# Side-chain changes in a nanobody against a PadR family regulator

## The starting design

The starting design was a 113-residue nanobody (VHH) that could not be placed with confidence on its target, a PadR family transcriptional regulator from Nocardiopsaceae. All structures and binding outcomes reported here were computed, not measured.

Target sequence: MHDVKITITVAKVLKAFLEDASAPRYGFDLMRDTQLASGTLYPILARLEKAEWLTSEFEDIDEEAEGRPARRFYTITANGASSARIGLAELHAQIWPGARRFRLGHQEGTA

Starting nanobody: QVQLQESGGGLVQAGGSLRLSCAASGNTSSIYIMGWYRQAPGKEREFVAAIFRRGTTYYADSVKGRFTISRDNAKNTVYLQMNSLKPEDTAVYYCASMGQDYWGQGTQVTVSS

Folding the sequences together gives this model.
């Protein structure tokens, strides 16, 4: 799936990933950073993962020895990061229809 | 509670190497991902590298190929080998347990030209 509608709540999630695109993220960290409840956040993560903008895995731990369940963590893909930057720029233009971006504004090639 | 203590920072010339260490103490069994962040003067803290309990590693693009993160689980210690250092690597380096909000106090790395 390449087509992800970027609402304001989806944008908050994407911005959290783009701050450090190479860093893995736990769901709890994303809830804290976006201020989104689990009922809002996890459907967004599932949709982004289905679109292949994210990948996820569970921790490889012995749950009995650790006394806790394995947690899921997420990483944004290169395609996801590129698509997110484009989609966020488009959302910004929709929110600010009377203001043009500076002509010097372009996407930076950063992770 | 977990305490993280960094060491190994210092002054080094461009092109040189340093090895940082982060010793974890306390109830460390819940920590799966350990990592390094850095903060240069006037800039926001940025991700550098992470290592999972089983050894999988992640790196910021700016350090790939120059920095190596490794882990000694028996000592509860994580290392950051920093090679080919550049003045842009100058920062306070923080050890962190990802997903658990434990942070060290930081160690200064200064790379002179």
């Amino acid at each position: 799936m390449h087509d992800v509608k970027i609402t304001i709540t989806v944008a908050k999630v994407l911005k959290a990933f783009l701050e450090d695109a190479s860093a893995p993220r736990y769901g709890f960290d994303l809830m804290r950073d976006t201020q989104l409840a689990s009922g809002t956040l996890y459907p967004i993560l599932a949709r982004l993962e289905k679109a292949e903008w994210l990948t996820s895995e569970f921790e490889d731990i012995d749950e009995e020895a650790e006394g806790r369940p394995a947690r899921r963590f997420y990483t944004i893909t290169a395609n996801g990061a590129s698509s997110a930057r484009i989609g966020l720029a488009e959302l910004h233009a929709q929110i600010w229809p009377g203001a043009r971006r500076f002509r010097l504004g372009h996407q930076e090639g950063t992770a | 509670q977990v305490q993280l203590q960094e060491s190994g920072g210092g002054l080094v010339q461009a092109g040189g190497s340093l090895r940082l260490s982060c010793a974890a103490s306390g109830n460390t069994s819940s920590i799966y991902i350990m990592g390094w962040y850095r903060q240069a003067p006037g800039k926001e803290r940025e991700f550098v590298a992470a290592i999972f309990r089983r050894g999988t590693t992640y790196y910021a693009d700016s350090v790939k190929g120059r920095f190596t993160i490794s882990r000694d689980n028996a000592k509860n210690t994580v290392y950051l080998q920093m090679n080919s250092l550049k003045p842009e690597d100058t920062a306070v380096y923080y050890c962190a347990s990802m997903g658990q909000d434990y942070w060290g106090q930081g160690t200064q790395v200064t790379v002179s030209s």

Residues are numbered sequentially along each chain, not by an antibody scheme. All changes were made in the binder, and each variant was compared with the parent sequence, the best design up to that point.

## CDR2 and the neighboring loops

Y32F+R53Y+Y58G: predicted binding deteriorated versus the parent sequence. The variant removed a hydroxyl from CDR1 and a charge and a ring from CDR2. Neither design had a reliable pose, so contacts could not explain the decline.

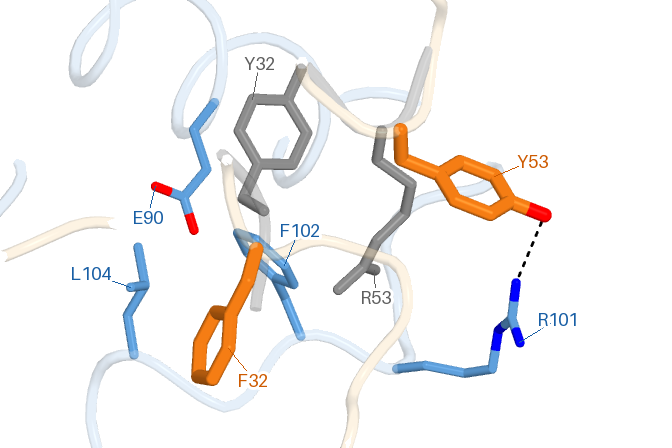
Y32F and R53Y near target Glu90, Arg101, Phe102 and Leu104, with the old binder laid onto the new pose, old side chains gray, new ones orange and target residues blue. Throughout, dashed lines are the polar contacts of just the one model drawn; some don't hold up in repeat predictions, and the text doesn't count them.

For F52L+Y58F+Y59G, predicted binding improved greatly, and the variant became the parent sequence. A defined pose emerged, with binder Leu52 against target Phe73 and binder Phe58 against target Pro24 and Thr75. The backbone of binder Gly59 hydrogen-bonded to target Ser22. Smaller residues at 52 and 59 may have let CDR2 approach the target, although no change was tested alone.

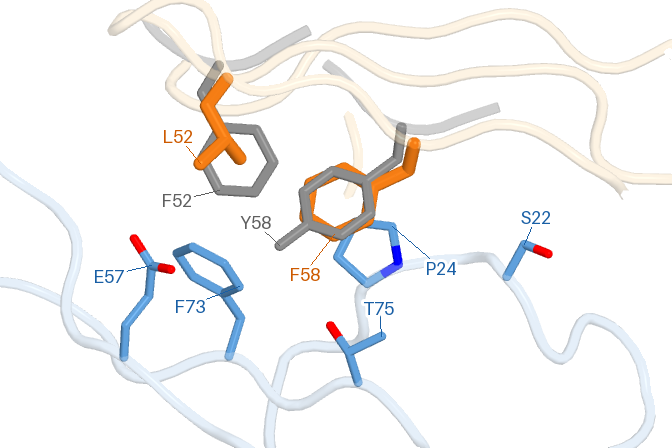
Y58F and F52L with target Pro24, Phe73 and Thr75.

The expected effect of L52T+F58Y+M98F on affinity was beneficial, and these changes were carried forward. In CDR3, Met98 had only grazed target Tyr26, whereas Phe98 lay against both Tyr26 and Pro24, rings well suited to an aromatic partner. This gain may have outweighed the losses in CDR2: Thr52 only brushed target Phe73, Tyr58 kept target Pro24 but not Thr75, and Ala50 loosened from Pro24.

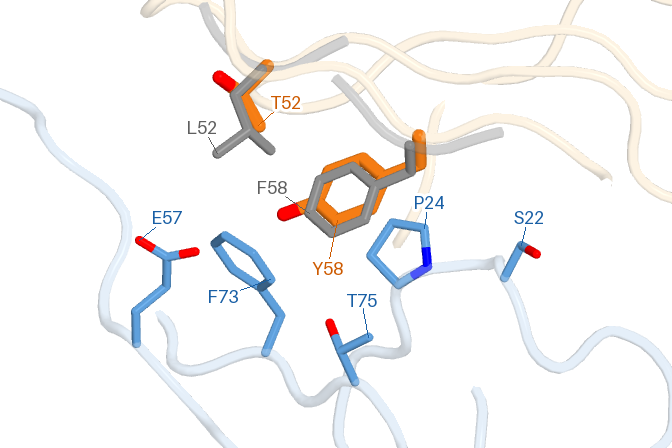
F58Y and L52T with target Pro24, Phe73 and Thr75.

## The Pro24–Tyr26–Phe73 patch and its charged rim

The prediction for Y32L+R54K+F98R was sharply down, with no reliable pose. In the parent sequence, binder Tyr32 lay against target Glu59, Asp60, Ile61 and Phe73 and hydrogen-bonded to the Asp60 backbone, while binder Arg54 formed a salt bridge with Asp60. Lysine preserved that charge, but leucine could not supply the tyrosine's hydrogen bond, and Arg98 introduced a charge where a ring had met target Pro24 and Tyr26.

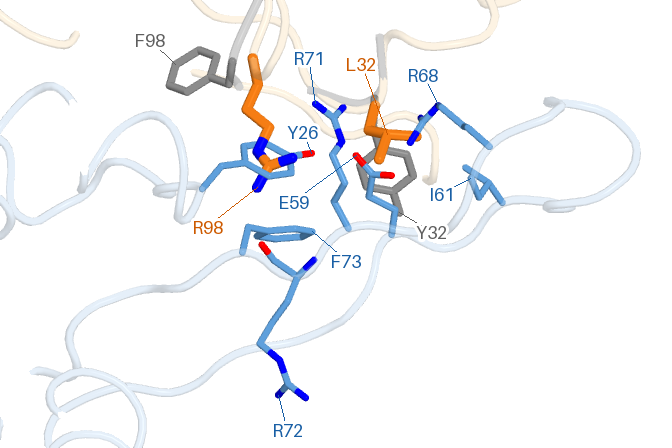
Y32L and F98R, laid onto the parent pose, near target Tyr26, Glu59, Ile61 and Phe73.

With S30Y+I33L+R54M, modelled binding deteriorated severely and the pose became uncertain. Binder Ser30 had made a backbone hydrogen bond to target Arg71, and binder Ile33 had rested on target Pro24, Tyr26 and Phe73. Added bulk at 30, altered branching at 33 or loss of the Arg54 salt bridge could each have contributed.

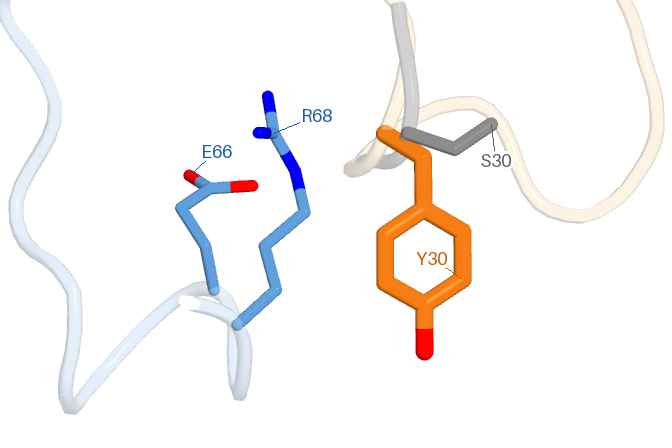
S30Y, laid onto the parent pose, near target Glu66 and Arg68.

Q100R+D101F: predicted binding fell far below that of the parent sequence, and no dependable pose remained. Binder Gln100 had lightly touched target Arg71, and binder Asp101 had formed a salt bridge with target Arg32. The variant removed that bridge and added a positive charge near target arginines, both plausibly unfavorable.

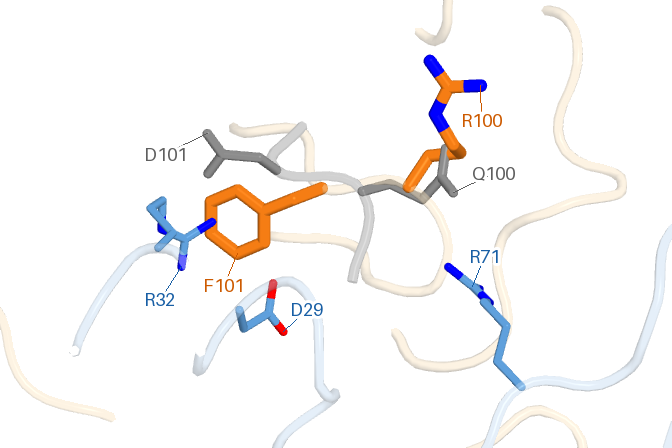
D101F and Q100R, laid onto the parent pose, near target Asp29, Arg32 and Arg71.

In the case of I33F+A50I, predicted binding suffered badly. Binder Phe33 met the same target residues as Ile33, and Ile50 pressed on target Pro24, which Ala50 had only skimmed. However, binder Phe98 lost Pro24, and the backbone hydrogen bonds from binder Ser29 to target Arg68 and from binder Phe47 to target Asp20 disappeared. The extra bulk probably displaced the surrounding contacts.

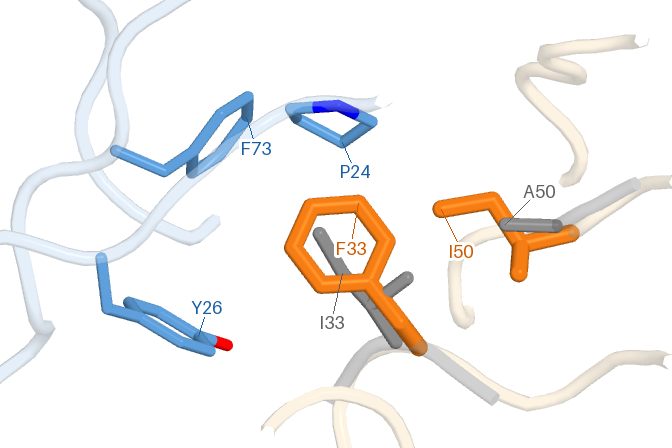
I33F and A50I with target Pro24, Tyr26 and Phe73.

The computed effect of R53S+Q100Y on affinity was strongly detrimental, and the binder could no longer be placed reliably. Binder Arg53 had formed a salt bridge with target Glu66, despite lying near the like-charged Arg68. Serine gave up that bridge, while Tyr100 put a large ring where glutamine had only grazed target Arg71.

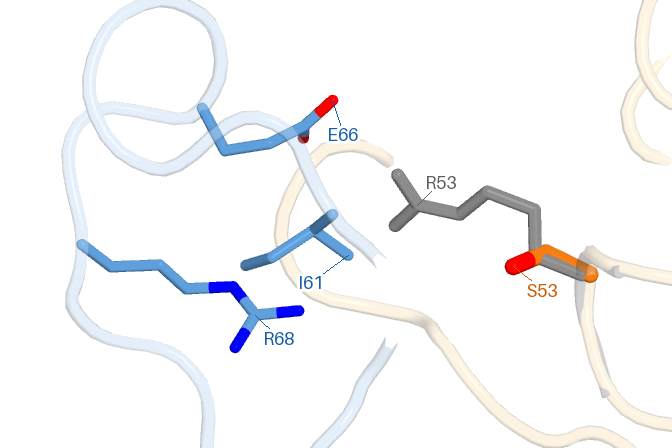
R53S, laid onto the parent pose, near target Ile61, Glu66 and Arg68.

For I33L+F98W+G99E, the prediction was steeply down, without a settled pose. Binder Ile33 and Phe98 had shared target Pro24 and Tyr26, and the backbone of binder Gly99 had hydrogen-bonded to target Asp29 and Arg71. Tryptophan may have crowded the shared patch, and glutamate added bulk and negative charge near target Asp29.

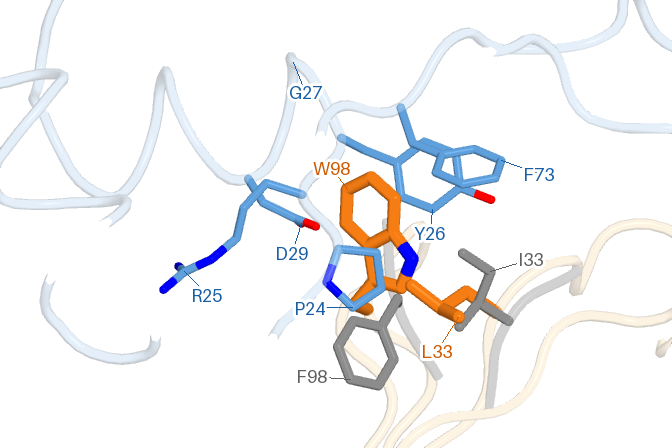
F98W and I33L, laid onto the parent pose, near target Pro24, Tyr26 and Phe73.

## CDR1 and the target loop from Glu59 to Arg71

Under S30N+Y32T+R54K, modelled binding deteriorated greatly as the contacts rearranged. Binder Thr32 kept target Ile61 and hydrogen-bonded to target Tyr26, but lost the tyrosine's contacts with Glu59, Asp60 and Phe73. Binder Asn30 touched target Glu66 instead of bonding to Arg71, and binder Lys54 met target Asp60 without a salt bridge.

Binder Ser29 also lost its bond to target Arg68, and binder Arg53 traded its bridge to target Glu66 for a hydrogen bond to the Asp60 backbone. Closer packing of binder Phe47 and Ala50 against target Pro24 evidently did not compensate.

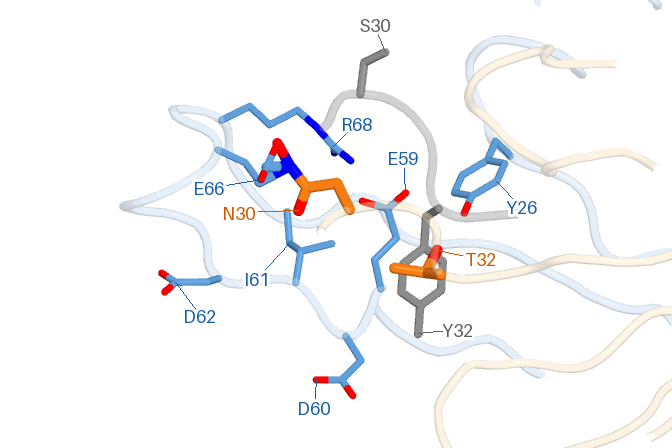
Y32T and S30N with target Tyr26, Asp60, Ile61 and Glu66.

Y32V+R53G+Y58R: predicted binding deteriorated sharply versus the parent sequence, leaving the pose unresolved. The variant removed binder Tyr32's broad contact around target Asp60, Arg53's bridge to target Glu66 and Tyr58's ring against target Pro24. Their separate costs could not be distinguished.

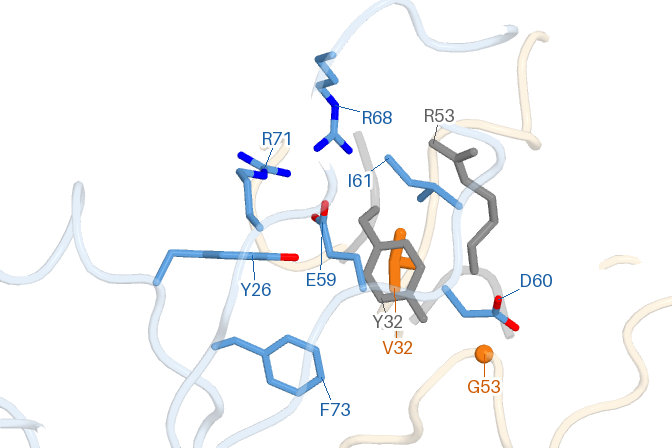
Y32V and R53G near target Glu59, Asp60, Ile61 and Phe73.

With I31K+F98L, predicted binding suffered heavily and no trustworthy pose was found. Binder Ile31 had just reached target Arg68, which could repel a lysine. Leu98 remained hydrophobic but lacked the flat face that Phe98 had offered target Pro24 and Tyr26.

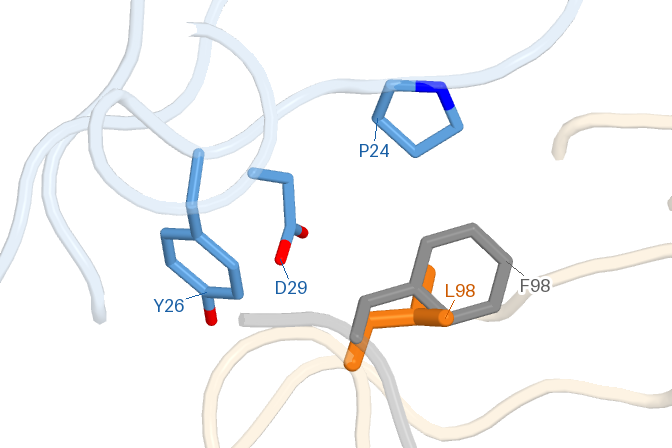
F98L near target Pro24, Tyr26 and Asp29.

## Contacts around target Ser22, Pro24 and Asp29

The expected effect of Y58N+G99I on affinity was severely detrimental, and the placement was uncertain. Asparagine removed binder Tyr58's ring from target Pro24. A branched side chain at binder position 99 may have obstructed the backbone's approach to target Asp29 and Arg71.

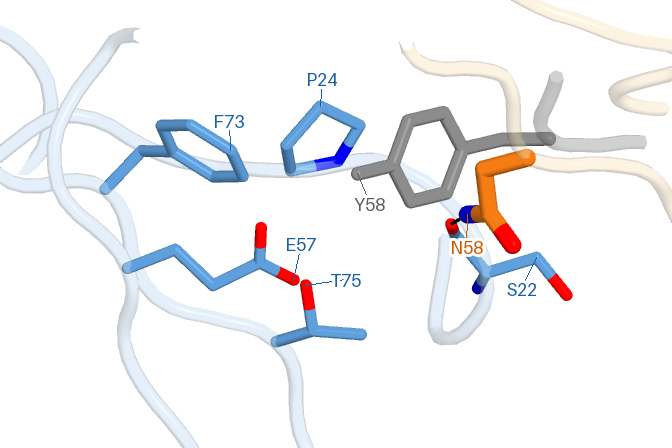
Y58N near target Ser22, Pro24 and Thr75.

For S29N+Y58F, predicted binding was essentially flat, and the parent sequence was retained. Binder Asn29 preserved the backbone hydrogen bond to target Arg68, and binder Phe58 preserved the packing against target Pro24, which binder Phe47 now joined. This suggested that the ring at 58 mattered more than its hydroxyl.

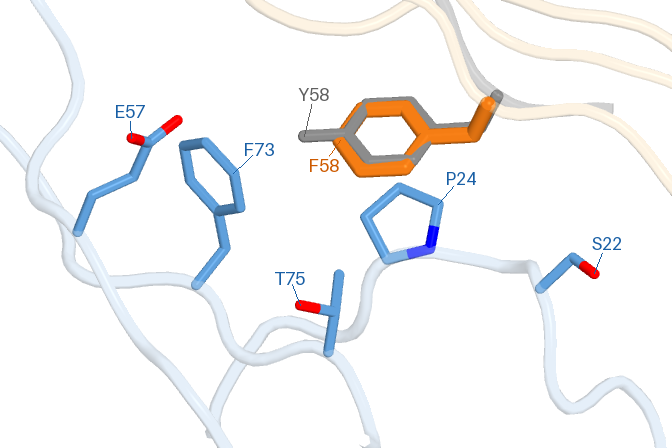
Y58F with target Ser22, Pro24 and Thr75.

With G59S+Q100N, modelled binding improved, and the variant became the parent sequence. Binder Ser59 kept the backbone hydrogen bond to target Ser22, while Asn100 lightly touched target Phe28 and Asp29 as well as Arg71. Elsewhere, binder Ala50 settled against target Pro24, Arg54 gained a hydrogen bond to the target Asp60 backbone, and Asp101 met target Phe28. The benefit may therefore have come from closer seating overall.

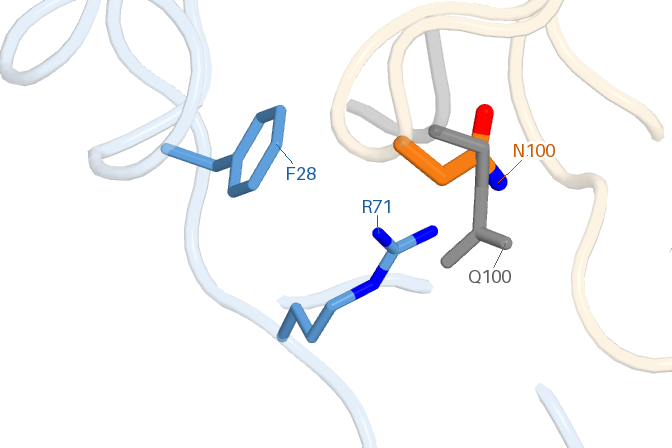
Q100N with target Phe28 and Arg71.

Y32V+Y58V: predicted binding dropped far below that of the parent sequence, with no credible pose. Valine probably could not span the target surface from Glu59 to Phe73 as binder Tyr32 had, or cover target Pro24 as binder Tyr58 had.

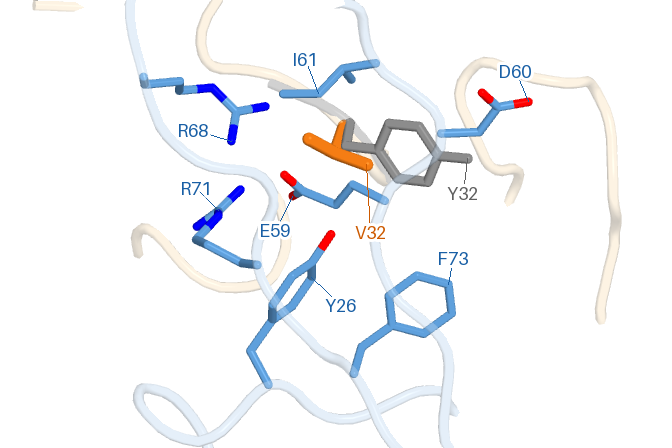
Y32V, laid onto the parent pose, near target Glu59, Asp60, Ile61 and Phe73.

In the case of S59Y+F98M+N100Y, predicted binding suffered greatly and the pose became unreliable. Large rings replaced small binder residues beside target Ser22 and Arg71, and methionine replaced the ring against target Pro24 and Tyr26. Because Met98 had supported a defined pose earlier, the tyrosines were the likelier cause.

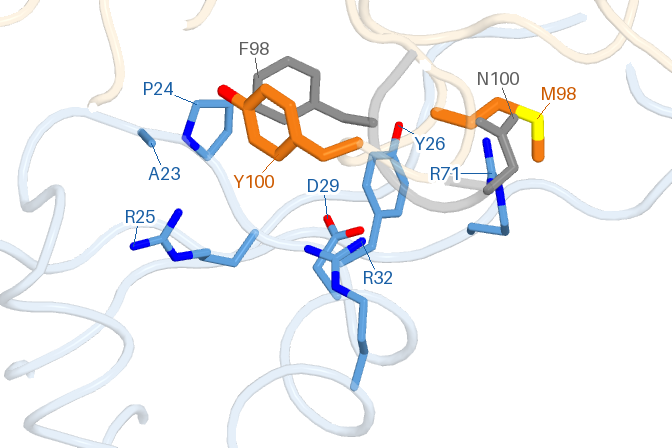
N100Y and F98M, laid onto the parent pose, near target Pro24, Tyr26, Asp29 and Arg71.

## What the target wants from a binder

The best design was the G59S+Q100N variant, which differed from the start by F52T+Y59S+M98F+Q100N. It had a confidently modelled interface and far better predicted binding.

Final nanobody: QVQLQESGGGLVQAGGSLRLSCAASGNTSSIYIMGWYRQAPGKEREFVAAITRRGTTYSADSVKGRFTISRDNAKNTVYLQMNSLKPEDTAVYYCASFGNDYWGQGTQVTVSS

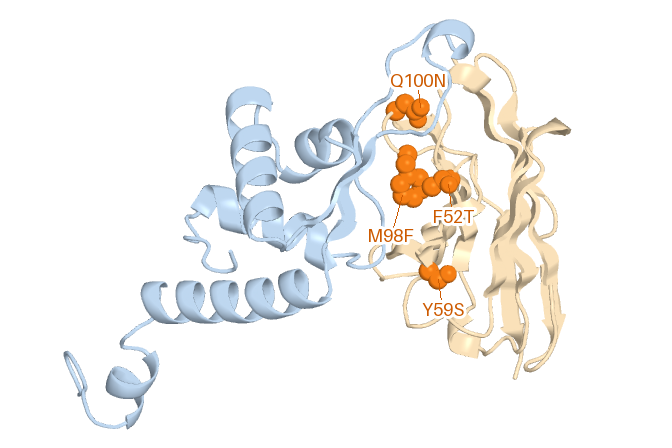
The final complex, with the target pale blue, the binder pale orange and side chains that differ from the start as orange spheres.

The predictions favored close, uncrowded coverage of target Pro24, Tyr26 and Phe73. The binder supplied it with Ile33, a small Ala50, framework Phe47, Phe98 and either tyrosine or phenylalanine at 58. Binder Tyr32 extended the contact to target Glu59 through Ile61, and every variant replacing it fared worse.

At the rim, the predictions favored complementary charges: binder Arg53 with target Glu66, Arg54 with target Asp60, and Asp101 with target Arg32. Backbone hydrogen bonds from binder positions 29, 30, 47, 59 and 99 completed the interface, with glycine or serine favored at 59, glycine at 99 and a modest amide at 100.

The changes to avoid were added bulk at binder positions 33, 50, 59, 99 and 100, loss of the rings at 32 and 58, removal of the salt bridges, and new positive charges near target arginines. Because every variant combined changes, these preferences remained inferences about individual positions.